# Refining a minibinder against a DinB-like protein

The target was a DinB-like domain-containing protein from a Gemmatimonadota bacterium, and the sequence used may represent a single domain. Its binding site lay mostly on helices, with some adjoining loops, and mixed hydrophobic side chains with many acidic ones.

Target sequence: MSGSVKTLMGLFGMTDFLMPLVLDDLSDEQARERSRGEVGPSIAWTVGHLLYYRVHVLNLLSEESENPYEASFGNAAATDGSDYPSVAELGEAWLSVGDDFMKVLSSKSEEDLDFVSEGGAHDERSVRDQIVFFAWHEGYHVGAIGTMRKSLGLLGPAEKVMALREADAAK

Starting minibinder, 79 residues: SLEELRAIRAELYSPNISPELKAQRIVEYAAQFGLSIEDFIRAMARFYFREQDREAAARGDEDDEKTPSARYRRARRAR

Folding the sequences together gives this model.
């Protein structure tokens, strides 16, 4: 595994690990609650948005295929979430997409990441440069999920991880 | 066994469990099953979400064609 791949695996791996923890104590109603009352993103939208971009990155790393999250979570604005998948469905999707994502990413070489596609005005960047943005982008959205969770009276992801680290150290 | 997993699910996802106790029990179960904490959490989350889906399907609350997992699987098979 190359140094770039190892670093990217570390970054994406953090979100891959955290997402089940931030979903496994939510009702569907909590997940649909919008961040600023009746406007702004919900946790459910944010997870769908991250699913969309994980499939997008998979398409950069491998043969392009249909992105099933595009219509609801790609460029679409957040809604009241009445037609969003349930938390359980989003959680299962995250785990399934994540398994494929980490497997494909771990298989890549520095040469694969150095590839520059022929595209529109914004596609002159390497695969690596595009993926680096999305690794940061997951962190940005996990932070937003943490804030939304605190507004619901729930623990943030950092607090959950700290509890696990403290319990592990005490054993 | 499925019976054992449901008991662990009921314990770990109880609304009354403190974060500290939940973390302690997760660490203990991971060791019991010979798994890393990360692998145990992932396996347990997968079981939890699947049980939630089974309960919803039994009530008729969900359409299989709408599930993100089904949509993702269809897209992957098209490859």
């Amino acid at each position: 595994m190359s140094g770039s791949v190892k670093t990217l695996m570390g970054l994406f791996g953090m979100t891959d690990f955290l997402m089940p923890l931030v979903l496994d104590d939510l009702s569907d109603e909590q997940a649909r609650e919008r961040s600023r009352g009746e406007v702004g993103p919900s946790i459910a939208w944010t997870v769908g948005h991250l699913l969309y971009y994980r499939v997008h990155v998979l398409n950069l790393l491998s043969e392009e295929s249909e992105n099933p999250y595009e219509a609801s979570f790609g460029n679409a604005a957040a809604t009241d979430g009445s037609d969003y998948p349930s938390v359980a469905e989003l959680g299962e999707a995250w785990l399934s997409v994540g398994d494929d994502f980490m497997k494909v990413l771990s298989s890549k070489s520095e040469e694969d990441l150095d590839f520059v596609s022929e595209g529109g005005a914004h596609d002159e960047r390497s695969v690596r440069d595009q993926i680096v943005f999305f690794a940061w982008h997951e962190g940005y959205h996990v932070g937003a999920i943490g804030t939304m969770r605190k507004s619901l009276g729930l623990l943030g992801p950092a607090e959950k991880v700290m509890a696990l680290r403290e319990a592990d150290a005490a054993k | 066994s499925l019976e054992e997993l449901r008991a662990i699910r009921a314990e770990l996802y109880s609304p009354n469990i403190s974060p500290e106790l939940k973390a302690q029990r997760i660490v203990e179960y991971a060791a019991q099953f010979g798994l890393s904490i990360e692998d145990f959490i992932r396996a347990m989350a997968r079981f939890y979400f699947r049980e939630q889906d089974r309960e919803a399907a039994a009530r008729g609350d969900e359409d299989d064609e709408k599930t993100p997992s089904a949509r993702y699987r269809r897209a992957r098979r098209a490859r």

All structures and outcomes here were computed, and none was confirmed by experiment. Each candidate was made from the best design so far, called the baseline, and compared with it.

## 1. A23M

A23M was predicted to be a wash. In the binder's second helix, Ala23 rested against target Ala163 and Leu164. Methionine kept those contacts and reached target Lys160, while binder Ile37 replaced Ile26 against Leu164. The longer side chain seemed to redistribute the packing without improving it, and the starting design remained the baseline.

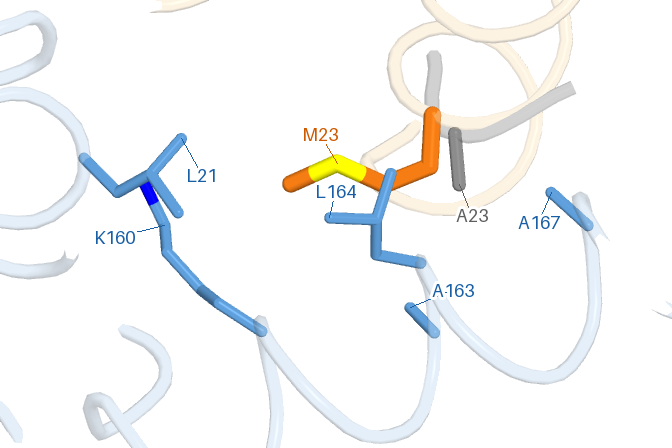
A23M is shown near target Lys160, Ala163 and Leu164, with the old side chain gray, the new one orange and target residues blue. The close-ups each come from a single predicted structure, whose polar contacts are dashed; the description keeps to bonds found in a majority of the models.

## 2. K22Y, I41G and D53S

For K22Y, I41G and D53S together, the computed verdict was a large loss. Ile41, in the binder's third helix, had nestled against target Phe17, Leu21 and Leu164, whereas glycine only grazed Pro20. Binder Tyr22 removed a positive charge near target Lys160, and Ser53 removed a negative one near target Glu89 and Glu92, but neither made much contact.

Glycine strips away hydrophobic surface and tends to destabilize helices, making I41G a plausible cause, though it was not tested alone. The candidate was dropped.

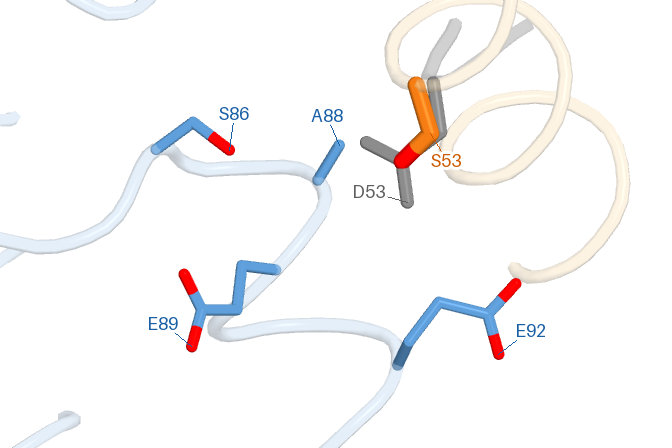
D53S is shown with target Ser86, Ala88, Glu89 and Glu92.

## 3. A75V

With A75V, the binder was predicted to be on par with the baseline. Ala75, in its fourth helix, lay against target loop residues Glu66 and Pro68. Valine only brushed target Ser65 and Glu66, so its added hydrophobic bulk apparently found little to cover on this polar loop. Alanine stayed.

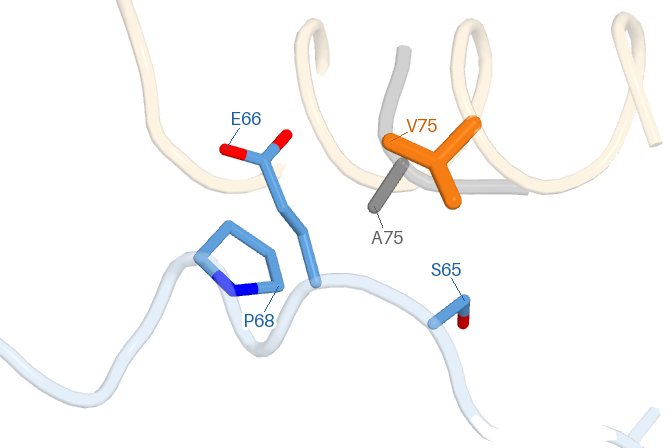
A75V is shown beside target Ser65, Glu66 and Pro68.

## 4. R76S

R76S made no appreciable difference to modelled complex formation. Arg76, also in the binder's fourth helix, had only glancing contact with target Leu58 and Asp100, and serine still skimmed Asp100. The arginine had formed no salt bridge with that acid, which may explain why it was dispensable. The baseline was unchanged.

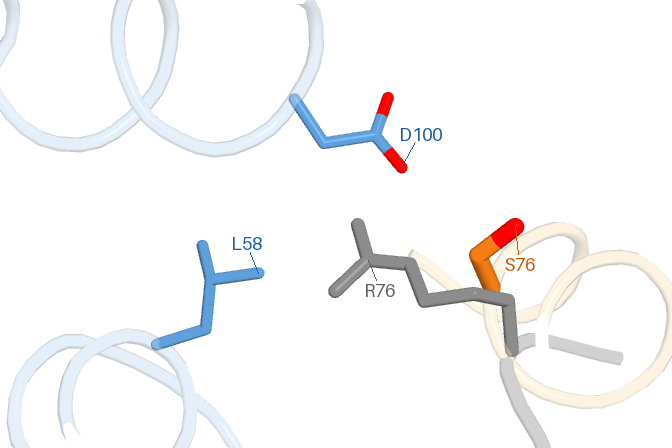
R76S is shown with target Leu58 and Asp100.

## 5. E38R, A45I and Y72S

Relative to the baseline, E38R, A45I and Y72S were predicted to be strongly detrimental to binding. Tyr72, in the binder's fourth helix, had lain against target Val55 and Val97 and hydrogen-bonded to Asp100. Serine held no steady contact.

In the third helix, Arg38 gained a salt bridge to target Asp16, and Ile45 reached beyond target Pro20 to Asp24 and Leu95. However, the pose shifted, and binder Phe49 lost target Leu23, Asp24 and Leu95. Either the missing aromatic ring or crowding at position 45 could have outweighed the new contacts. None of the changes was kept.

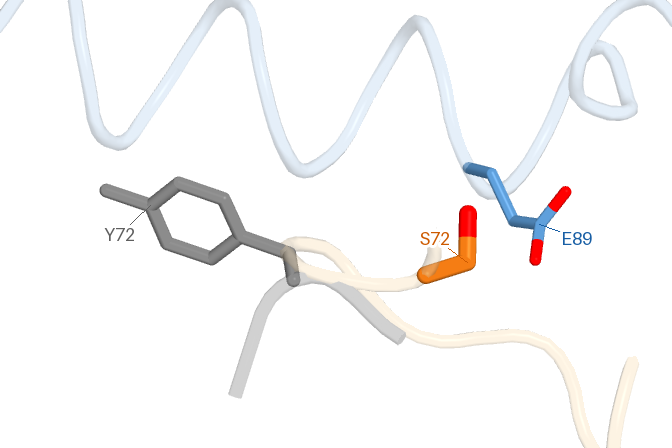
Y72S is shown with target Glu89, with the old binder laid onto the new pose.

## 6. Y13Q, E38R and F49E

Y13Q, E38R and F49E were predicted to be a major setback. Phe49, in the binder's third helix, had spanned target Leu23, Asp24, Ala88, Gly91 and Leu95. Glutamate gave up that patch and sat beside the like charge of target Glu92.

The pose moved: Gln13 in the first helix met target Asp25 and Leu26 instead of Asp24, and binder Arg38 scarcely reached target Asp16 and Phe17. Putting an acid in place of a well-packed ring was the likeliest problem, although the changes were not separated. The baseline stood.

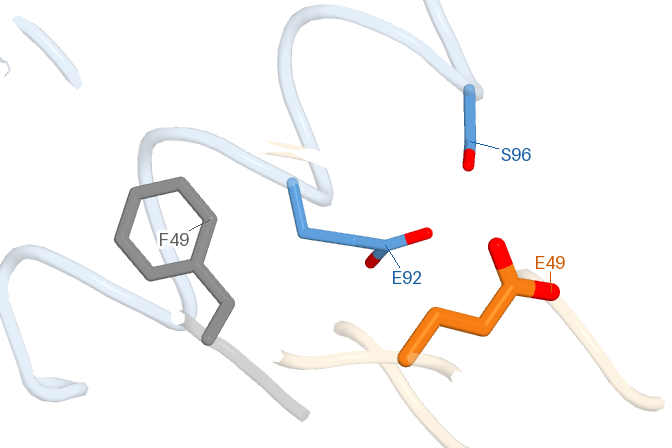
F49E is shown with target Glu92 and Ser96, with the old binder laid onto the new pose.

## 7. A45V, Y72M and R76P

The computed verdict on A45V, Y72M and R76P was a loss. Binder Val45 touched target Asp24 as well as Pro20, but the pose shifted and neither Met72 nor Pro76 held a steady contact. Methionine lacks the ring and hydroxyl that tyrosine had offered, and proline can disrupt a helix, so either might have loosened the fourth helix from the target. The candidate was set aside.

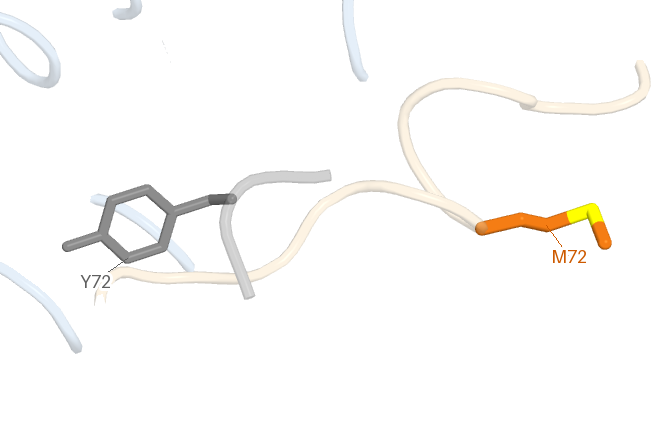
Y72M is shown with the old binder laid onto the new pose and no target residue near enough to draw.

## 8. D53E

D53E gave a design predicted to bind better than the baseline. Asp53, in the binder's third helix, had leaned on target Ala88. Glutamate, one methylene longer, also lay against Glu89 and Glu92. Elsewhere, binder Phe49 reached target Pro20, and binder Ser69 gained a hydrogen bond to Glu92.

The negative charge remained close to the target's acids, suggesting that the benefit came from reach and packing. D53E entered the baseline.

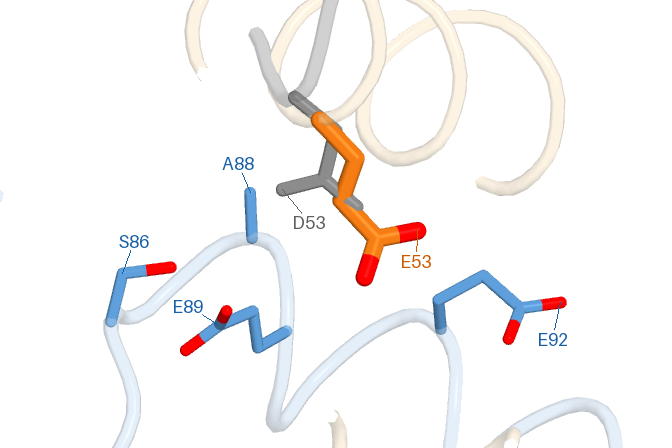
D53E is shown with target Ser86, Ala88, Glu89 and Glu92.

## 9. R46E, R71V and Y72S

For modelled complex formation, the consequence of R46E, R71V and Y72S was a large loss. No reliable pose emerged, leaving only the old contacts as clues. Arg46, in the binder's third helix, had formed a salt bridge with target Asp99, which glutamate would be expected to repel. Binder Arg71 had hydrogen-bonded to the backbone of target Pro68, and Tyr72 had covered target Val55, Leu58 and Val97. The damage could not be assigned to one change, and all were discarded.

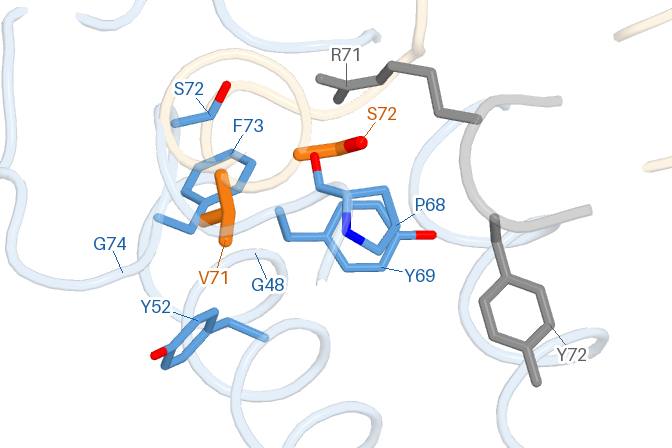
Y72S and R71V are shown near target Pro68, Tyr69 and Ser72, with the variant laid onto the earlier design's pose.

## 10. E38V, S69T and A75V

Against the baseline, E38V, S69T and A75V were predicted to be neutral for binding. Binder Val38 retained contact with target Phe17, and Val75 met target Glu66 instead of Pro68. Thr69, in the fourth helix, lost serine's hydrogen bonds to target Glu92 and the Ala93 backbone, while binder Arg74 gained bonds to target Asn59 and the Glu63 backbone. Gains and losses may have cancelled, and the changes were not adopted.

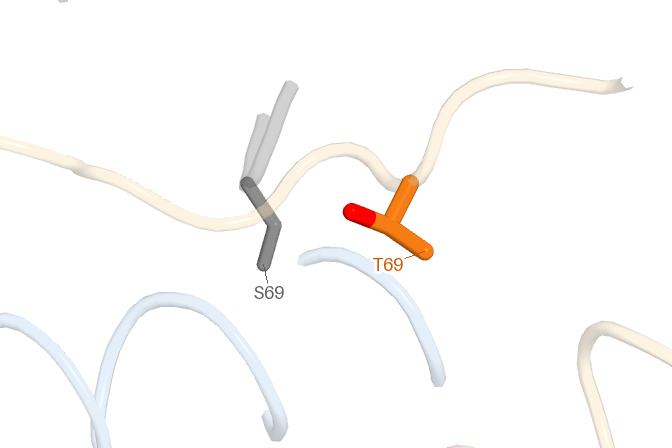
S69T is shown with the old binder laid onto the new pose and no target residue within drawing range.

## 11. P68L

P68L was a predicted improvement. At the start of the fourth helix, binder Pro68 had touched target Tyr69, Pro85 and Glu89, with a backbone hydrogen bond to Tyr69. Leucine preserved these, extended to target Leu90 and Ala93, and added a backbone hydrogen bond to Glu89.

Unlike proline, leucine has a backbone NH to donate, so both its main chain and its larger hydrophobic side chain plausibly helped. Binder Arg71 also gained a hydrogen bond to target Ser72, and Arg79 a salt bridge to target Glu64. P68L joined D53E in the baseline.

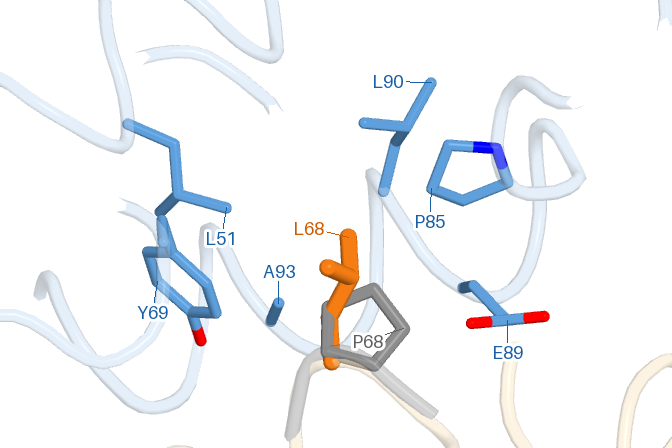
P68L is shown among target Leu51, Tyr69, Pro85, Glu89, Leu90 and Ala93.

## 12. R71Q

For R71Q, the computed verdict was neutral. Binder Arg71 had hydrogen-bonded to target Ser72, whereas the shorter glutamine only skimmed target Pro68 and Tyr69. That bond therefore seemed to contribute little, as is common where water can substitute for a polar partner. Arginine was retained.

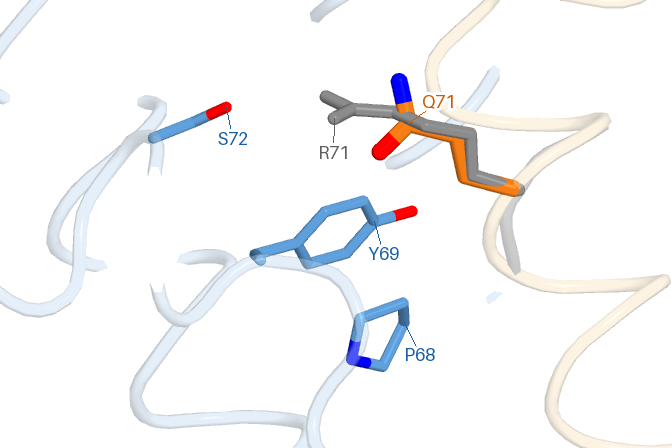
R71Q is shown with target Pro68, Tyr69 and Ser72.

## 13. I41V

I41V left the binder level with the baseline in the prediction. Valine still met target Phe17 and Leu21 but, being one carbon smaller, no longer reached Leu164. A branched hydrophobic side chain apparently sufficed here even with less reach. The baseline kept isoleucine.

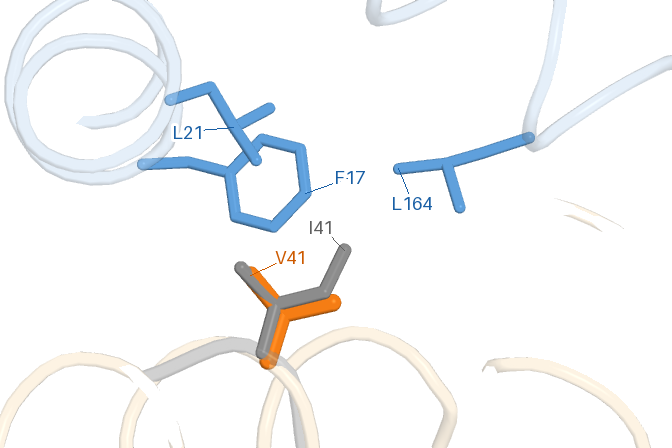
I41V is shown with target Phe17, Leu21 and Leu164.

## 14. E38K

E38K had no clear consequence for modelled complex formation. Binder Lys38 rested on target Phe17 just as glutamate had. Tolerance of a charge reversal suggested that this contact depended on the side chain's hydrocarbon portion more than its tip. The change was not carried forward.

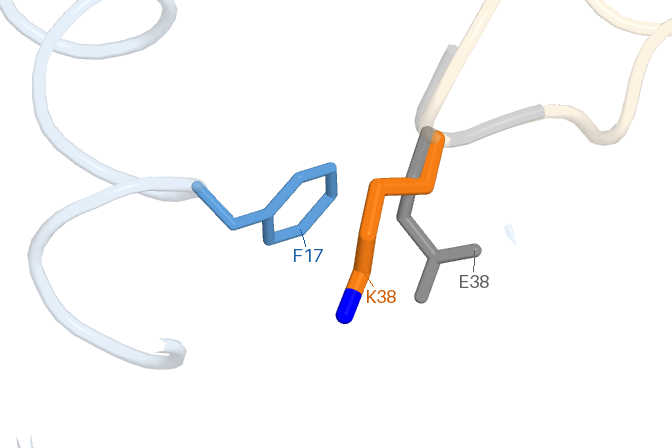
E38K is shown beside target Phe17.

## 15. R9K, E53M and E62I

Relative to the baseline, R9K, E53M and E62I were predicted to be beneficial for binding. Binder Met53 kept glutamate's contacts with target Ala88, Glu89 and Glu92 without placing a negative charge beside Glu92. In the binder's loop, Ile62 removed another negative charge near target Glu89, which it touched only lightly. Position 9, in the first helix, had no steady contact before or after.

Reduced repulsion from the acidic patch was a reasonable explanation, though no single change could be credited. All three entered the baseline.

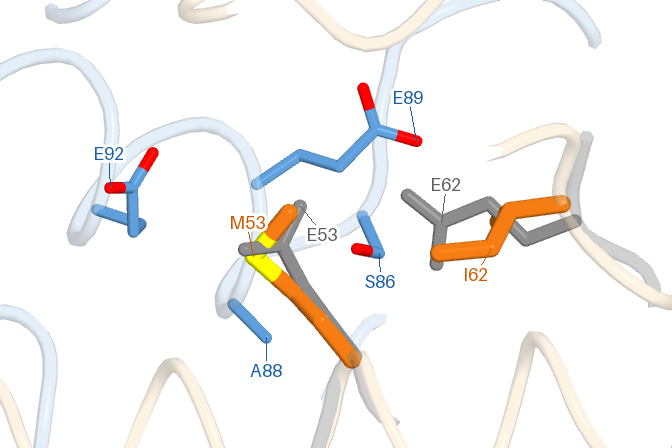
E53M and E62I are shown with target Ser86, Ala88, Glu89 and Glu92.

## 16. I37R

I37R was predicted to be a severe setback. Ile37, in the binder's third helix, had rested against target Asp168. Arginine kept that contact and hydrogen-bonded to the backbone of target Leu164, but formed no salt bridge. Farther away, binder Gln52 and Thr67 lost their contacts with target Ala88 and Glu89, respectively, and Leu68 lost its backbone bond to target Tyr69.

The local contacts did not explain so large a drop, although a long, charged side chain may have disturbed packing more widely. Isoleucine stayed.

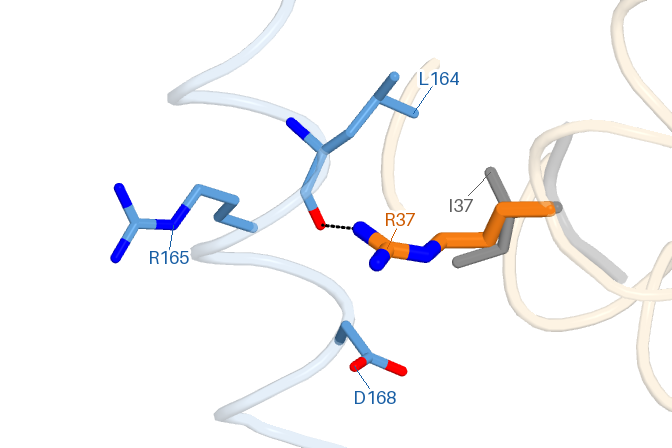
I37R is shown with target Leu164, Arg165 and Asp168.

## 17. A45E, R46Q and Y48F

The computed verdict on A45E, R46Q and Y48F was a large loss. The binder could not be placed with confidence, so its new contacts were unknown. In the baseline's third helix, Ala45 sat against target Pro20, Arg46 paired with target Asp99, and Tyr48 touched target Asp24. Forcing a charge against Pro20 or removing the salt bridge could each have been costly, and a role for the missing hydroxyl could not be excluded. The candidate was dropped.

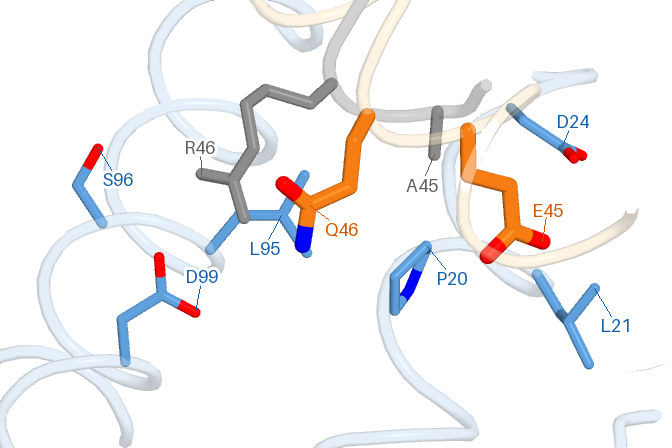
R46Q and A45E are shown near target Pro20, Asp24, Leu95 and Asp99, with the variant laid onto the earlier design's pose.

## The resulting design

The best design was candidate 15, which differed from the start by R9K, D53M (by way of glutamate), E62I and P68L. It was predicted to bind far better than the starting design, with a confidently modelled interface.

Final sequence: SLEELRAIKAELYSPNISPELKAQRIVEYAAQFGLSIEDFIRAMARFYFREQMREAAARGDIDDEKTLSARYRRARRAR

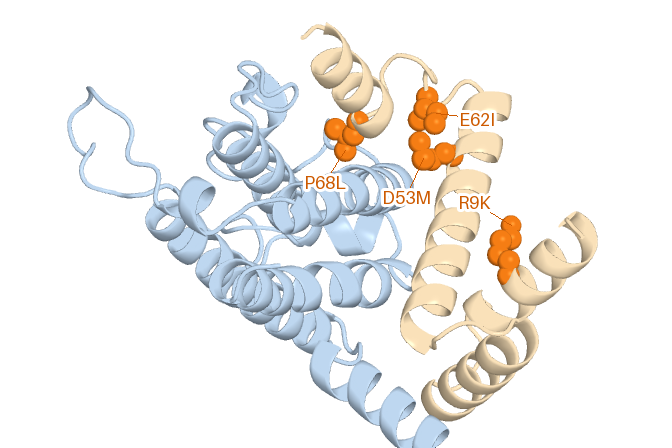
The final complex is shown with the target pale blue, the binder pale orange and the side chains that differ from the start as orange spheres.

## What this target wants from a binder

The predictions favored hydrophobic anchors on the binder's third and fourth helices: isoleucine or valine at 41 against target Phe17 and Leu21, phenylalanine at 49 against target Leu23 and Leu95, leucine at 68 reaching target Leu90 and Ala93, and tyrosine at 72 against target Val55, Val97 and Asp100. Support for Phe49 and Tyr72 came from their contacts and from combined changes only.

Around these anchors, the favored designs paired binder Arg42 with target Asp16 and Asp99, and binder Arg46 with Asp99. The best also presented a long, uncharged side chain at 53 and no acid at 62 to the target's Glu89 and Glu92 patch. Binder positions 23, 38, 71, 75 and 76 each tolerated some substitution without a gain.

The predictions argued most directly against arginine in place of binder Ile37. With less certainty, because these came in combinations, they also disfavored glycine at 41, anything larger than alanine at 45, loss of Arg46, an acid at 49, loss of the ring at 72 and proline at 76.